User: My target is a spore coat protein U domain-containing protein from Gallionellaceae. What site does my 63-residue minibinder cover?

Target: MKKSLLTASILAAGLAFSGASQAVVVASSTLNVSATVAVDCAVTTTAVNFGSLTATQYSTASGNVSVTCTTGTPYTITLDGGLNSPNTGTRSMKHSVDGVSLAVYALTSDIGLITPWGDSGFASTYPWGGGVADTSNGAAQPHPVYGQASATSPLTNLPSPAGVYSDTVNVTVNY

Starting binder: QKKEKSELGAIFMKKKLSDDESEKIFSPIMEKLGYDYFKITKIKPLKGGRYLYFVLFEPEDLQ

Predicted complex (target, then binder):
Amino acid sequence: MKKSLLTASILAAGLAFSGASQAVVVASSTLNVSATVAVDCAVTTTAVNFGSLTATQYSTASGNVSVTCTTGTPYTITLDGGLNSPNTGTRSMKHSVDGVSLAVYALTSDIGLITPWGDSGFASTYPWGGGVADTSNGAAQPHPVYGQASATSPLTNLPSPAGVYSDTVNVTVNY
Amino acid sequence: QKKEKSELGAIFMKKKLSDDESEKIFSPIMEKLGYDYFKITKIKPLKGGRYLYFVLFEPEDLQ
């Protein structure tokens, strides 16, 4: 009885031609994949809060402008004159209740309170002022803003009336 | 171009300016703003060693 042995041997020999598949060259090609990473910047700020002001002394405060750009991006940070500038080159805070009374302030890029921080319009009034330039390292980069203020009207030179004063300065990152 | 109104500015200074220093600081500002004349109308000393300068910028003062 040799029934199963003979039939299996012939089928096994047929599978020996599997070596012919190793000689087959498959069709192949390449797929190009590309992308572009755009330069981008983001900015965050903290407030400049002078606390209590008087007309007889100046007060100081600081805030921060933090910029994050794509690594290696050169940029310039500019500050406008605010919403309540009564005159070219003068920043003022406005009384929250009467909507007309002003208190004078200034913003600088240095702790010495010397170098006005502005833009092309505002900084052009002060030949020694301007924007703040840097180059991104890919991380958030802090840029302190330094303020000085007095409870004095820039229009009248008289003491500012009691109350809460505020202003809004537009921050622009130019890259 | 030519201004027809005066403009008052208030500017913080770290010291009291001499006449020569005032001219060197405010004349370029006056010219950039398009005025012909400036006048310091008030110097307000502030405790802590600063001064608040009130500067009036004017067009040609012929009248």

Expert: The site spans target strand residues Val104 to Ala106 and Gln148 to Ser150, plus surrounding loops, including those carrying Tyr58, Asn87 and Tyr126. The binder meets it with three strands and a helix. All structures and binding outcomes here come from computation, not measurement.

User: Should I worry about what M30K does to binding?

Expert: Yes, binding is predicted to worsen. The binder's Met30, in the helix, has no persistent target contact, yet with lysine there the complex is no longer modelled reliably. The contacts don't explain why. The starting design remains the current lead.

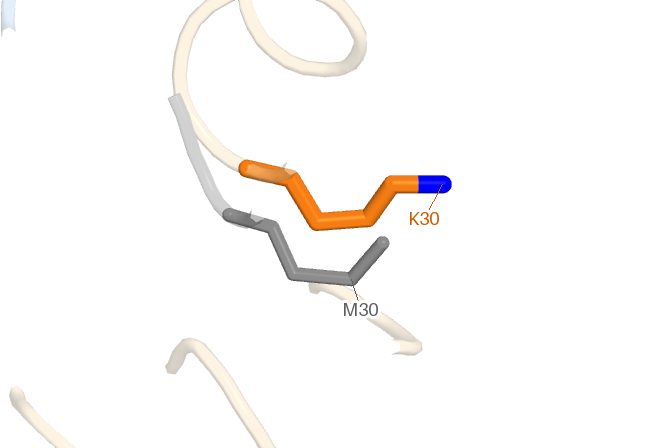
M30K, with no target residue near enough to draw; close-ups show old side chains in gray, new ones in orange and target residues in blue. In every panel, a dashed line is a polar contact in that particular model; the text counts only contacts that most of the models share.

User: Does the binder bind better with E4K, E7I and K44R?

Expert: No, it is predicted to bind far worse, and its placement becomes uncertain. In the lead, binder Glu7 and Lys44 hydrogen-bond to the target backbone at Thr88 and Ala55 respectively, and Lys44 also bonds to Thr152. Binder Glu4 makes no lasting contact. Disturbed hydrogen bonds may matter, but no substitution can be singled out.

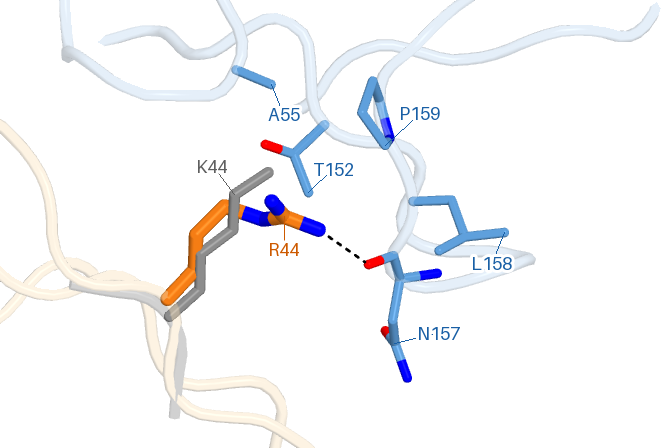
K44R beside target Ala55, Thr152 and Asn157.

User: L52D: good idea or bad idea for binding?

Expert: Bad idea; predicted affinity drops sharply, with no dependable binding arrangement. Leu52, on the binder's third strand, rests against target Val104 and Thr152. Aspartate probably pays heavily for bringing a charge into this largely nonpolar contact.

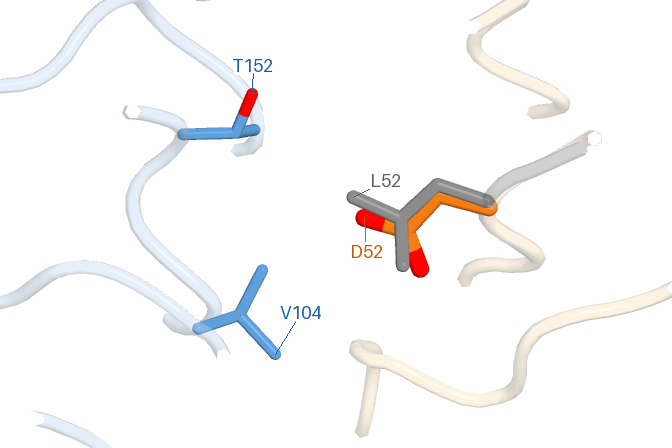
L52D laid onto the lead's pose, with target Val104 and Thr152.

User: Is a design with F12L, I29K and L33H worth synthesizing for tighter binding?

Expert: No, it is expected to bind far worse and cannot be placed reliably. Binder Phe12 lies across both target strand segments, while Ile29 meets target Tyr126 and Trp128, and Leu33 meets Thr88. Shrinking the first and making the others polar plausibly weakens separate hydrophobic patches at once.

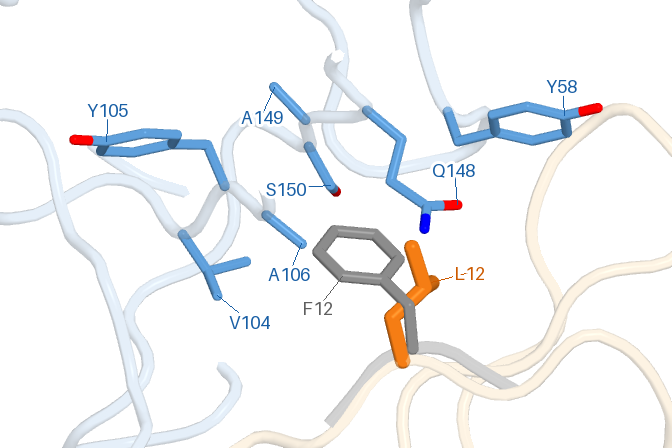
F12L laid onto the lead's pose, with target Tyr58, Val104 to Ala106 and Gln148 to Ser150.

User: Evaluate I29F, P45H and K47Y against the current lead.

Expert: This design probably underperforms it by a wide margin, and no trustworthy complex emerges. In the lead, binder Ile29 sits against the target's aromatic loop, Pro45 grazes target Thr56, and Lys47 contacts Thr56 and Gln57. The new rings may be too bulky, though their effects can't be separated.

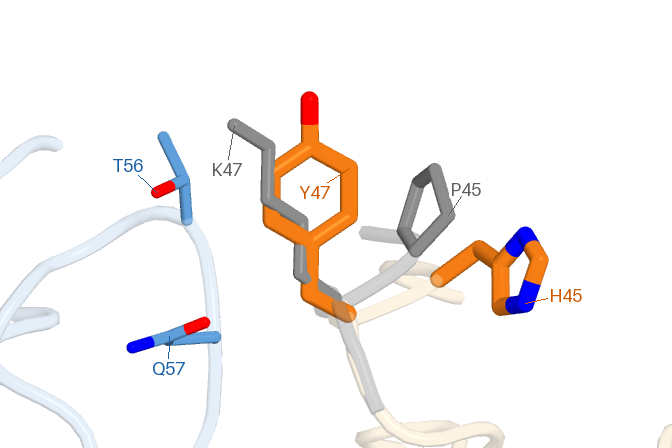
K47Y and P45H near target Thr56 and Gln57.

User: Should I worry about K47F on its own?

Expert: Yes, binding is predicted to worsen greatly, leaving the binder's position unresolved. Its Lys47 lies along target Thr56 and Gln57 and shares a backbone hydrogen bond with Thr56. Phenylalanine could make that bond too, so its rigid ring may simply suit this polar meeting of loops poorly.

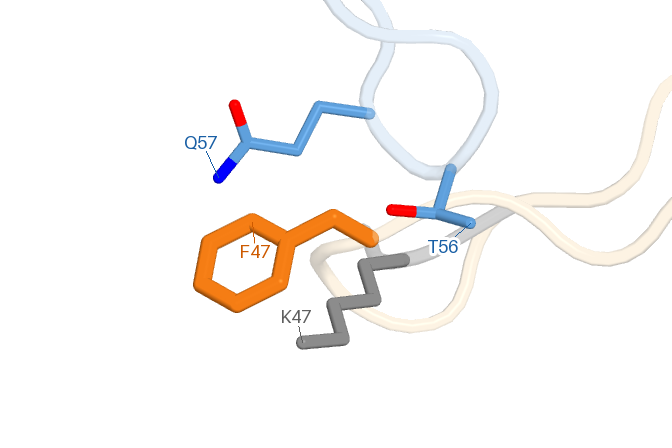
K47F near target Thr56 and Gln57.

User: Does the binder bind better with G9Y, M13Q and L62A?

Expert: Yes, it is predicted to bind better, and becomes the current lead with all three substitutions. Gly9, on the binder's first strand, only brushes target Asn87 and Thr90, whereas Tyr9 lies against Asn87 and Gly89 and hydrogen-bonds to Thr88. Binder Phe12 also gains target Tyr58, while binder Glu7 and Leu8 lose contacts. Positions 13 and 62 stay off the interface, making tyrosine the likeliest contributor, though this design doesn't isolate it.

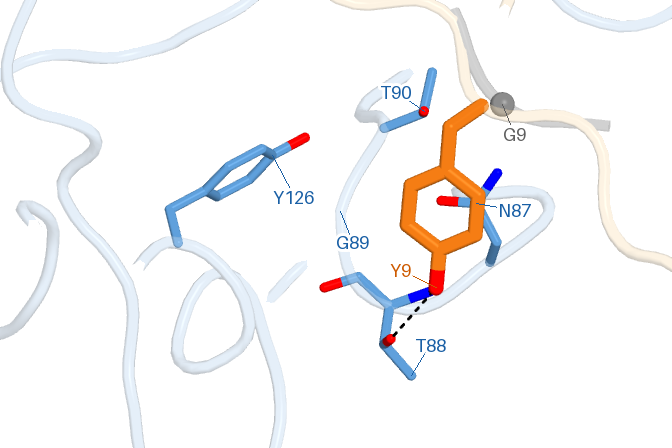
G9Y with target Asn87 to Thr90 and Tyr126.

User: K42R, K44G and L52K: good idea or bad idea?

Expert: Bad idea; computed binding falls steeply, with no convincing fit. Binder Lys42 normally touches target Asn157, Lys44 hydrogen-bonds to Thr152, and Leu52 covers Val104 and Thr152. Glycine removes a side chain and may loosen the strand, while lysine at 52, like aspartate earlier, puts charge into a nonpolar contact.

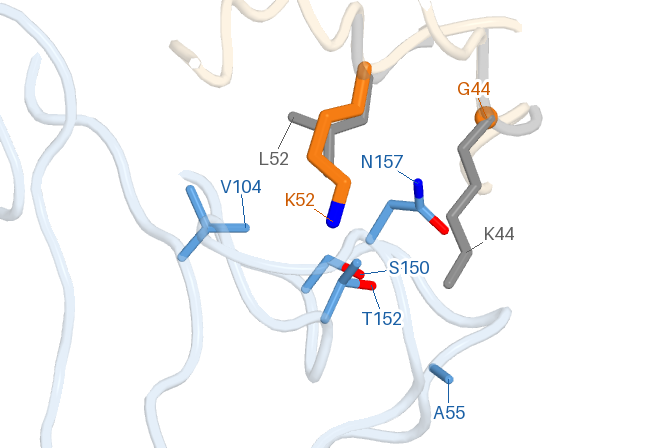
L52K and K44G laid onto the lead's pose, with target Ala55, Val104 and Thr152.

User: Is a design with I25M, P28D and K32R worth making?

Expert: No, it probably binds far worse, and where it sits is unclear. In the lead, the binder's helix sets Ile25, Pro28 and Lys32 against target Trp128, Pro127 and Thr125 respectively. Changing shape and charge along that face may spoil its match to the loop.

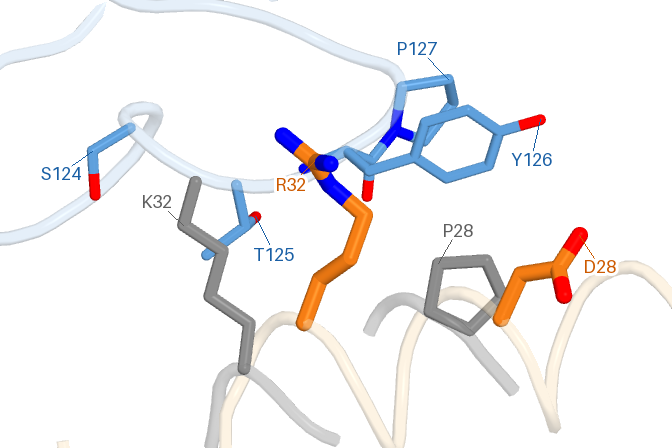
K32R and P28D beside target Ser124 to Pro127.

User: How does Y9H compare with the current lead?

Expert: It probably underperforms the lead. Binder His9 keeps target Asn87 and gains a hydrogen bond to Tyr126, but gives up tyrosine's Gly89 contact and Thr88 bond. Despite new contacts elsewhere, the smaller ring seems to fill this spot less well.

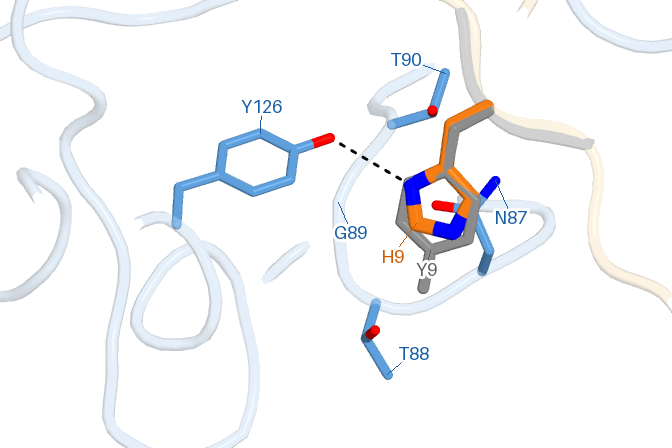
Y9H with target Asn87 to Thr90 and Tyr126.

User: Should I worry about what L33A does to binding?

Expert: No, binding is predicted to improve, and Ala33 joins the current lead. Like leucine, this helix residue touches target Thr125. Binder Tyr9 now also hydrogen-bonds to Thr125 and meets Tyr126, and binder Ile29 reaches Thr125, although Arg50 loses target Leu113. The smaller side chain may let the target loop settle closer.

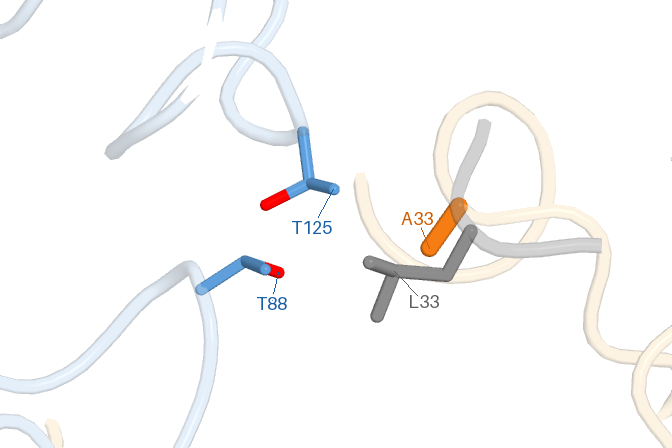
L33A beside target Thr88 and Thr125.

User: Does the binder bind better with K44M, L46K and K47L?

Expert: No, the prediction is far worse. Binder Met44 and Leu47 still touch target Thr152 and Gln57, but the hydrogen bonds to Thr152 and the Thr56 backbone disappear. Binder Lys46 keeps target Tyr58 and trades packing against Ser150 for a hydrogen bond. Binder Tyr9 and Ile29 also lose target Thr125. These losses probably outweigh the gains.

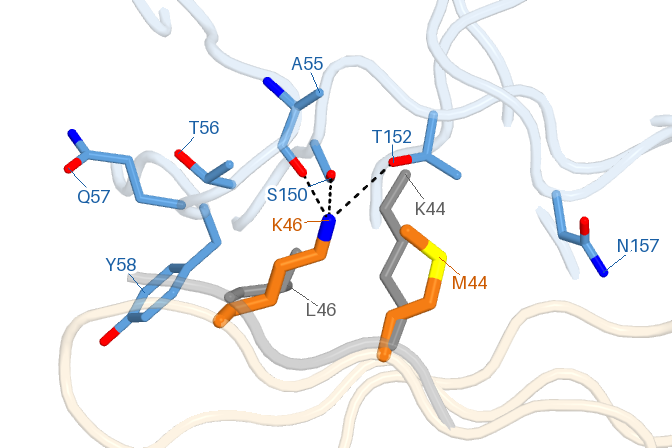
L46K and K44M with target Ala55 to Tyr58, Ser150 and Thr152.

User: Y9L, I29V and R50G: good idea or bad idea?

Expert: Bad idea; modelled binding drops. Binder Leu9 keeps target Asn87 and Gly89 but loses Tyr126 and tyrosine's hydrogen bonds. Val29 no longer reaches target Thr125, and Gly50 gives up arginine's packing and hydrogen bond with target Tyr58. Each smaller side chain sheds contacts, so any could contribute.

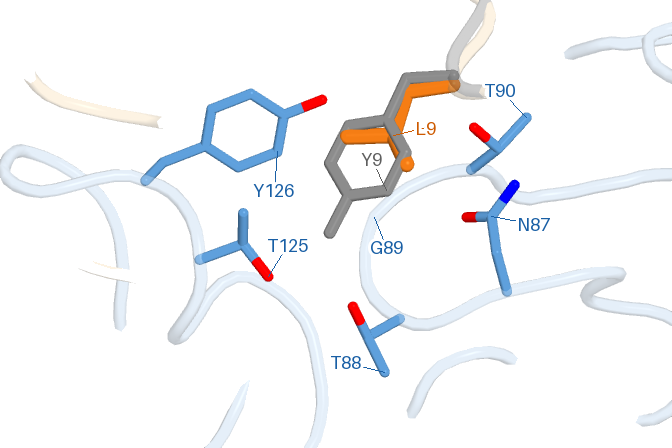
Y9L with target Asn87 to Thr90, Thr125 and Tyr126.

User: Is a design with Y9R, K14L and L46I worth synthesizing?

Expert: No, it is expected to bind much more weakly, with no reliable placement. In the lead, binder Tyr9 bridges the target's Asn87 and Tyr126 loops, Lys14 bonds to the Gly112 backbone, and Leu46 meets Tyr58 and Ser150. Losing the ring, losing the amine or moving leucine's branch point could each disturb that fit.

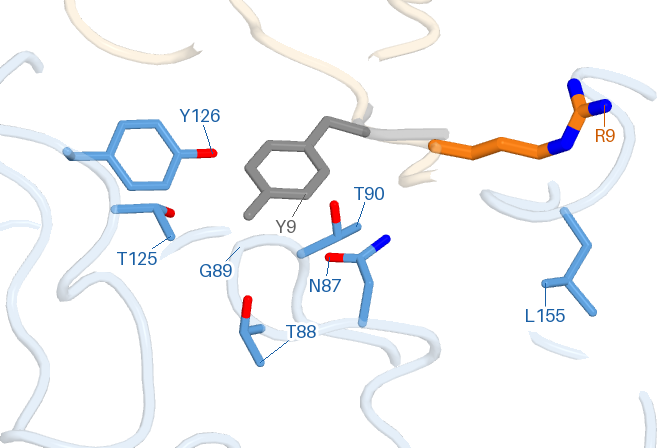
Y9R laid onto the lead's pose, with target Asn87 to Thr90, Thr125 and Tyr126.

User: Evaluate I11K, F12Y and K14R against the current lead.

Expert: This design probably falls far short, and its interface can't be modelled with confidence. Binder Ile11 ordinarily leans on target Tyr126, Phe12 covers the target strands, and Lys14 bonds to Gly112. Burying a charge at 11 or a hydroxyl at 12 may be costly, but neither is tested alone.

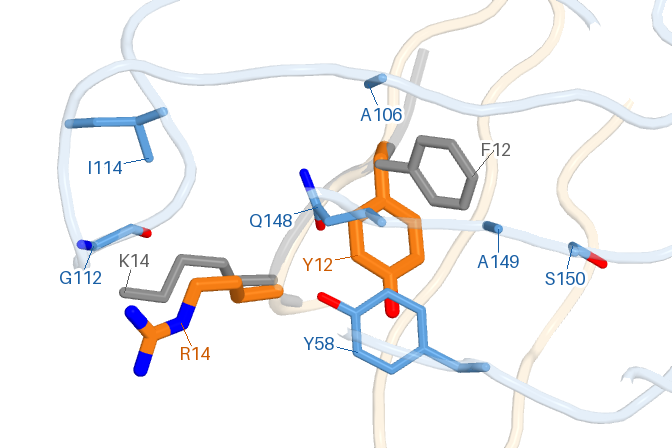
F12Y and K14R laid onto the lead's pose, with target Tyr58, Ala106, Gly112 and Gln148.

User: Should I worry about P28D by itself?

Expert: Yes, predicted binding is far worse. Binder Pro28 nests against target Pro127, which aspartate hardly reaches. Binder Tyr9 also loses target Thr125 and Tyr126, and Phe12 loses Tyr58. A compact nonpolar ring here seems to help seat the wider interface.

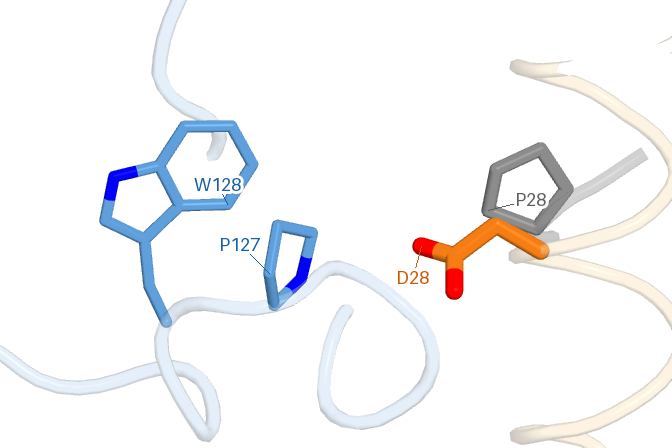
P28D beside target Pro127 and Trp128.

User: Does the binder bind better with K14Q?

Expert: No, it is predicted to bind about the same. This binder loop residue swaps a hydrogen bond to the target's Gly112 backbone for one to Gln148, apparently an even trade. The lead keeps Lys14.

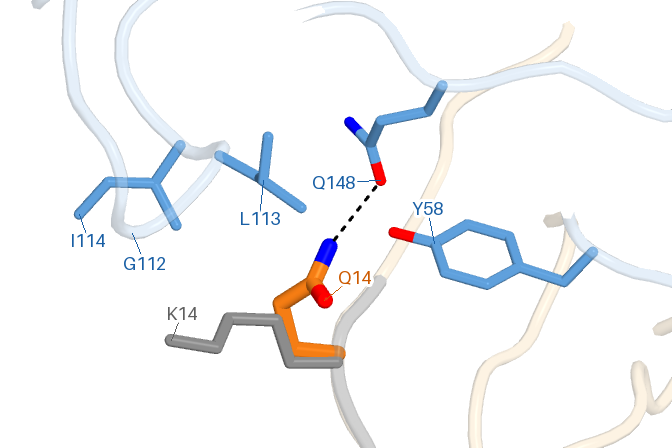
K14Q with target Tyr58, Gly112 to Ile114 and Gln148.

User: K14F, P28S and I29L: good idea or bad idea?

Expert: Bad idea; expected affinity plunges, and the bound arrangement is uncertain. Phenylalanine lacks the amine that binder Lys14 can offer target Gly112, serine gives target Pro127 less nonpolar surface, and leucine reshapes the contact with target Thr125, Tyr126 and Trp128. Their individual shares are unknown.

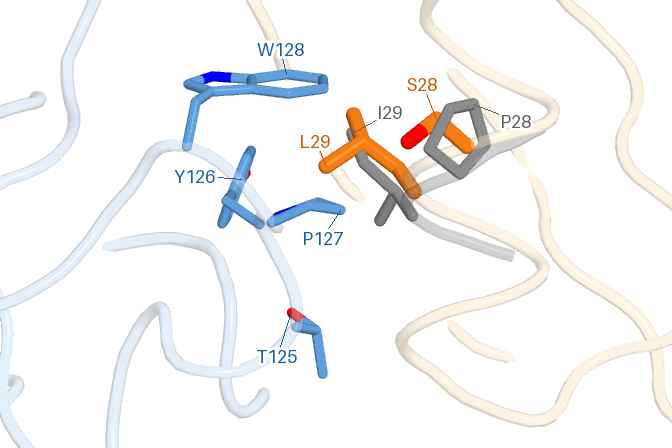
I29L and P28S laid onto the lead's pose, with target Thr125 to Trp128.

User: Which design is best overall?

Expert: The one carrying G9Y, M13Q, L33A and L62A. It is predicted to bind far better than the start, with a confidently modelled interface.

Final binder: QKKEKSELYAIFQKKKLSDDESEKIFSPIMEKAGYDYFKITKIKPLKGGRYLYFVLFEPEDAQ

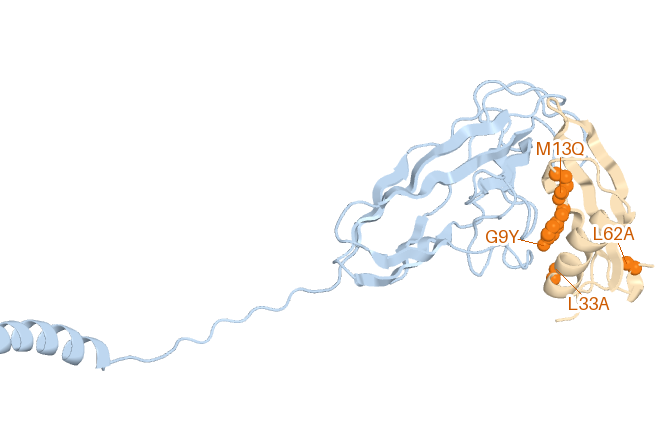
The final complex, with the target pale blue, the binder pale orange and side chains that differ from the start as orange spheres.

User: What does this target want from a binder?

Expert: The predictions favor a hydrophobic center on the binder's strands: Phe12 across the target strands, Leu52 on Val104, Ile11 on Tyr126, Leu46 on Tyr58 and Phe54 on Pro154. Of these, only Leu52 is probed alone. At binder position 9 they favor tyrosine, which both packs and hydrogen-bonds between target loops. Along the helix, they favor nonpolar Ile25, Pro28 and Ile29 against target Thr125 to Trp128, with small alanine at 33.

Around the rim, the favored design keeps long polar side chains at Lys44, Lys47 and Arg50, plus backbone hydrogen bonds to target Thr56, Asn87 and Thr90. Binder position 14 accepts lysine or glutamine.

The predictions argue against aspartate at 28, charge at 52, aromatic rings at 47, histidine at 9, and lysine at 30, even though that position makes no steady contact with the target.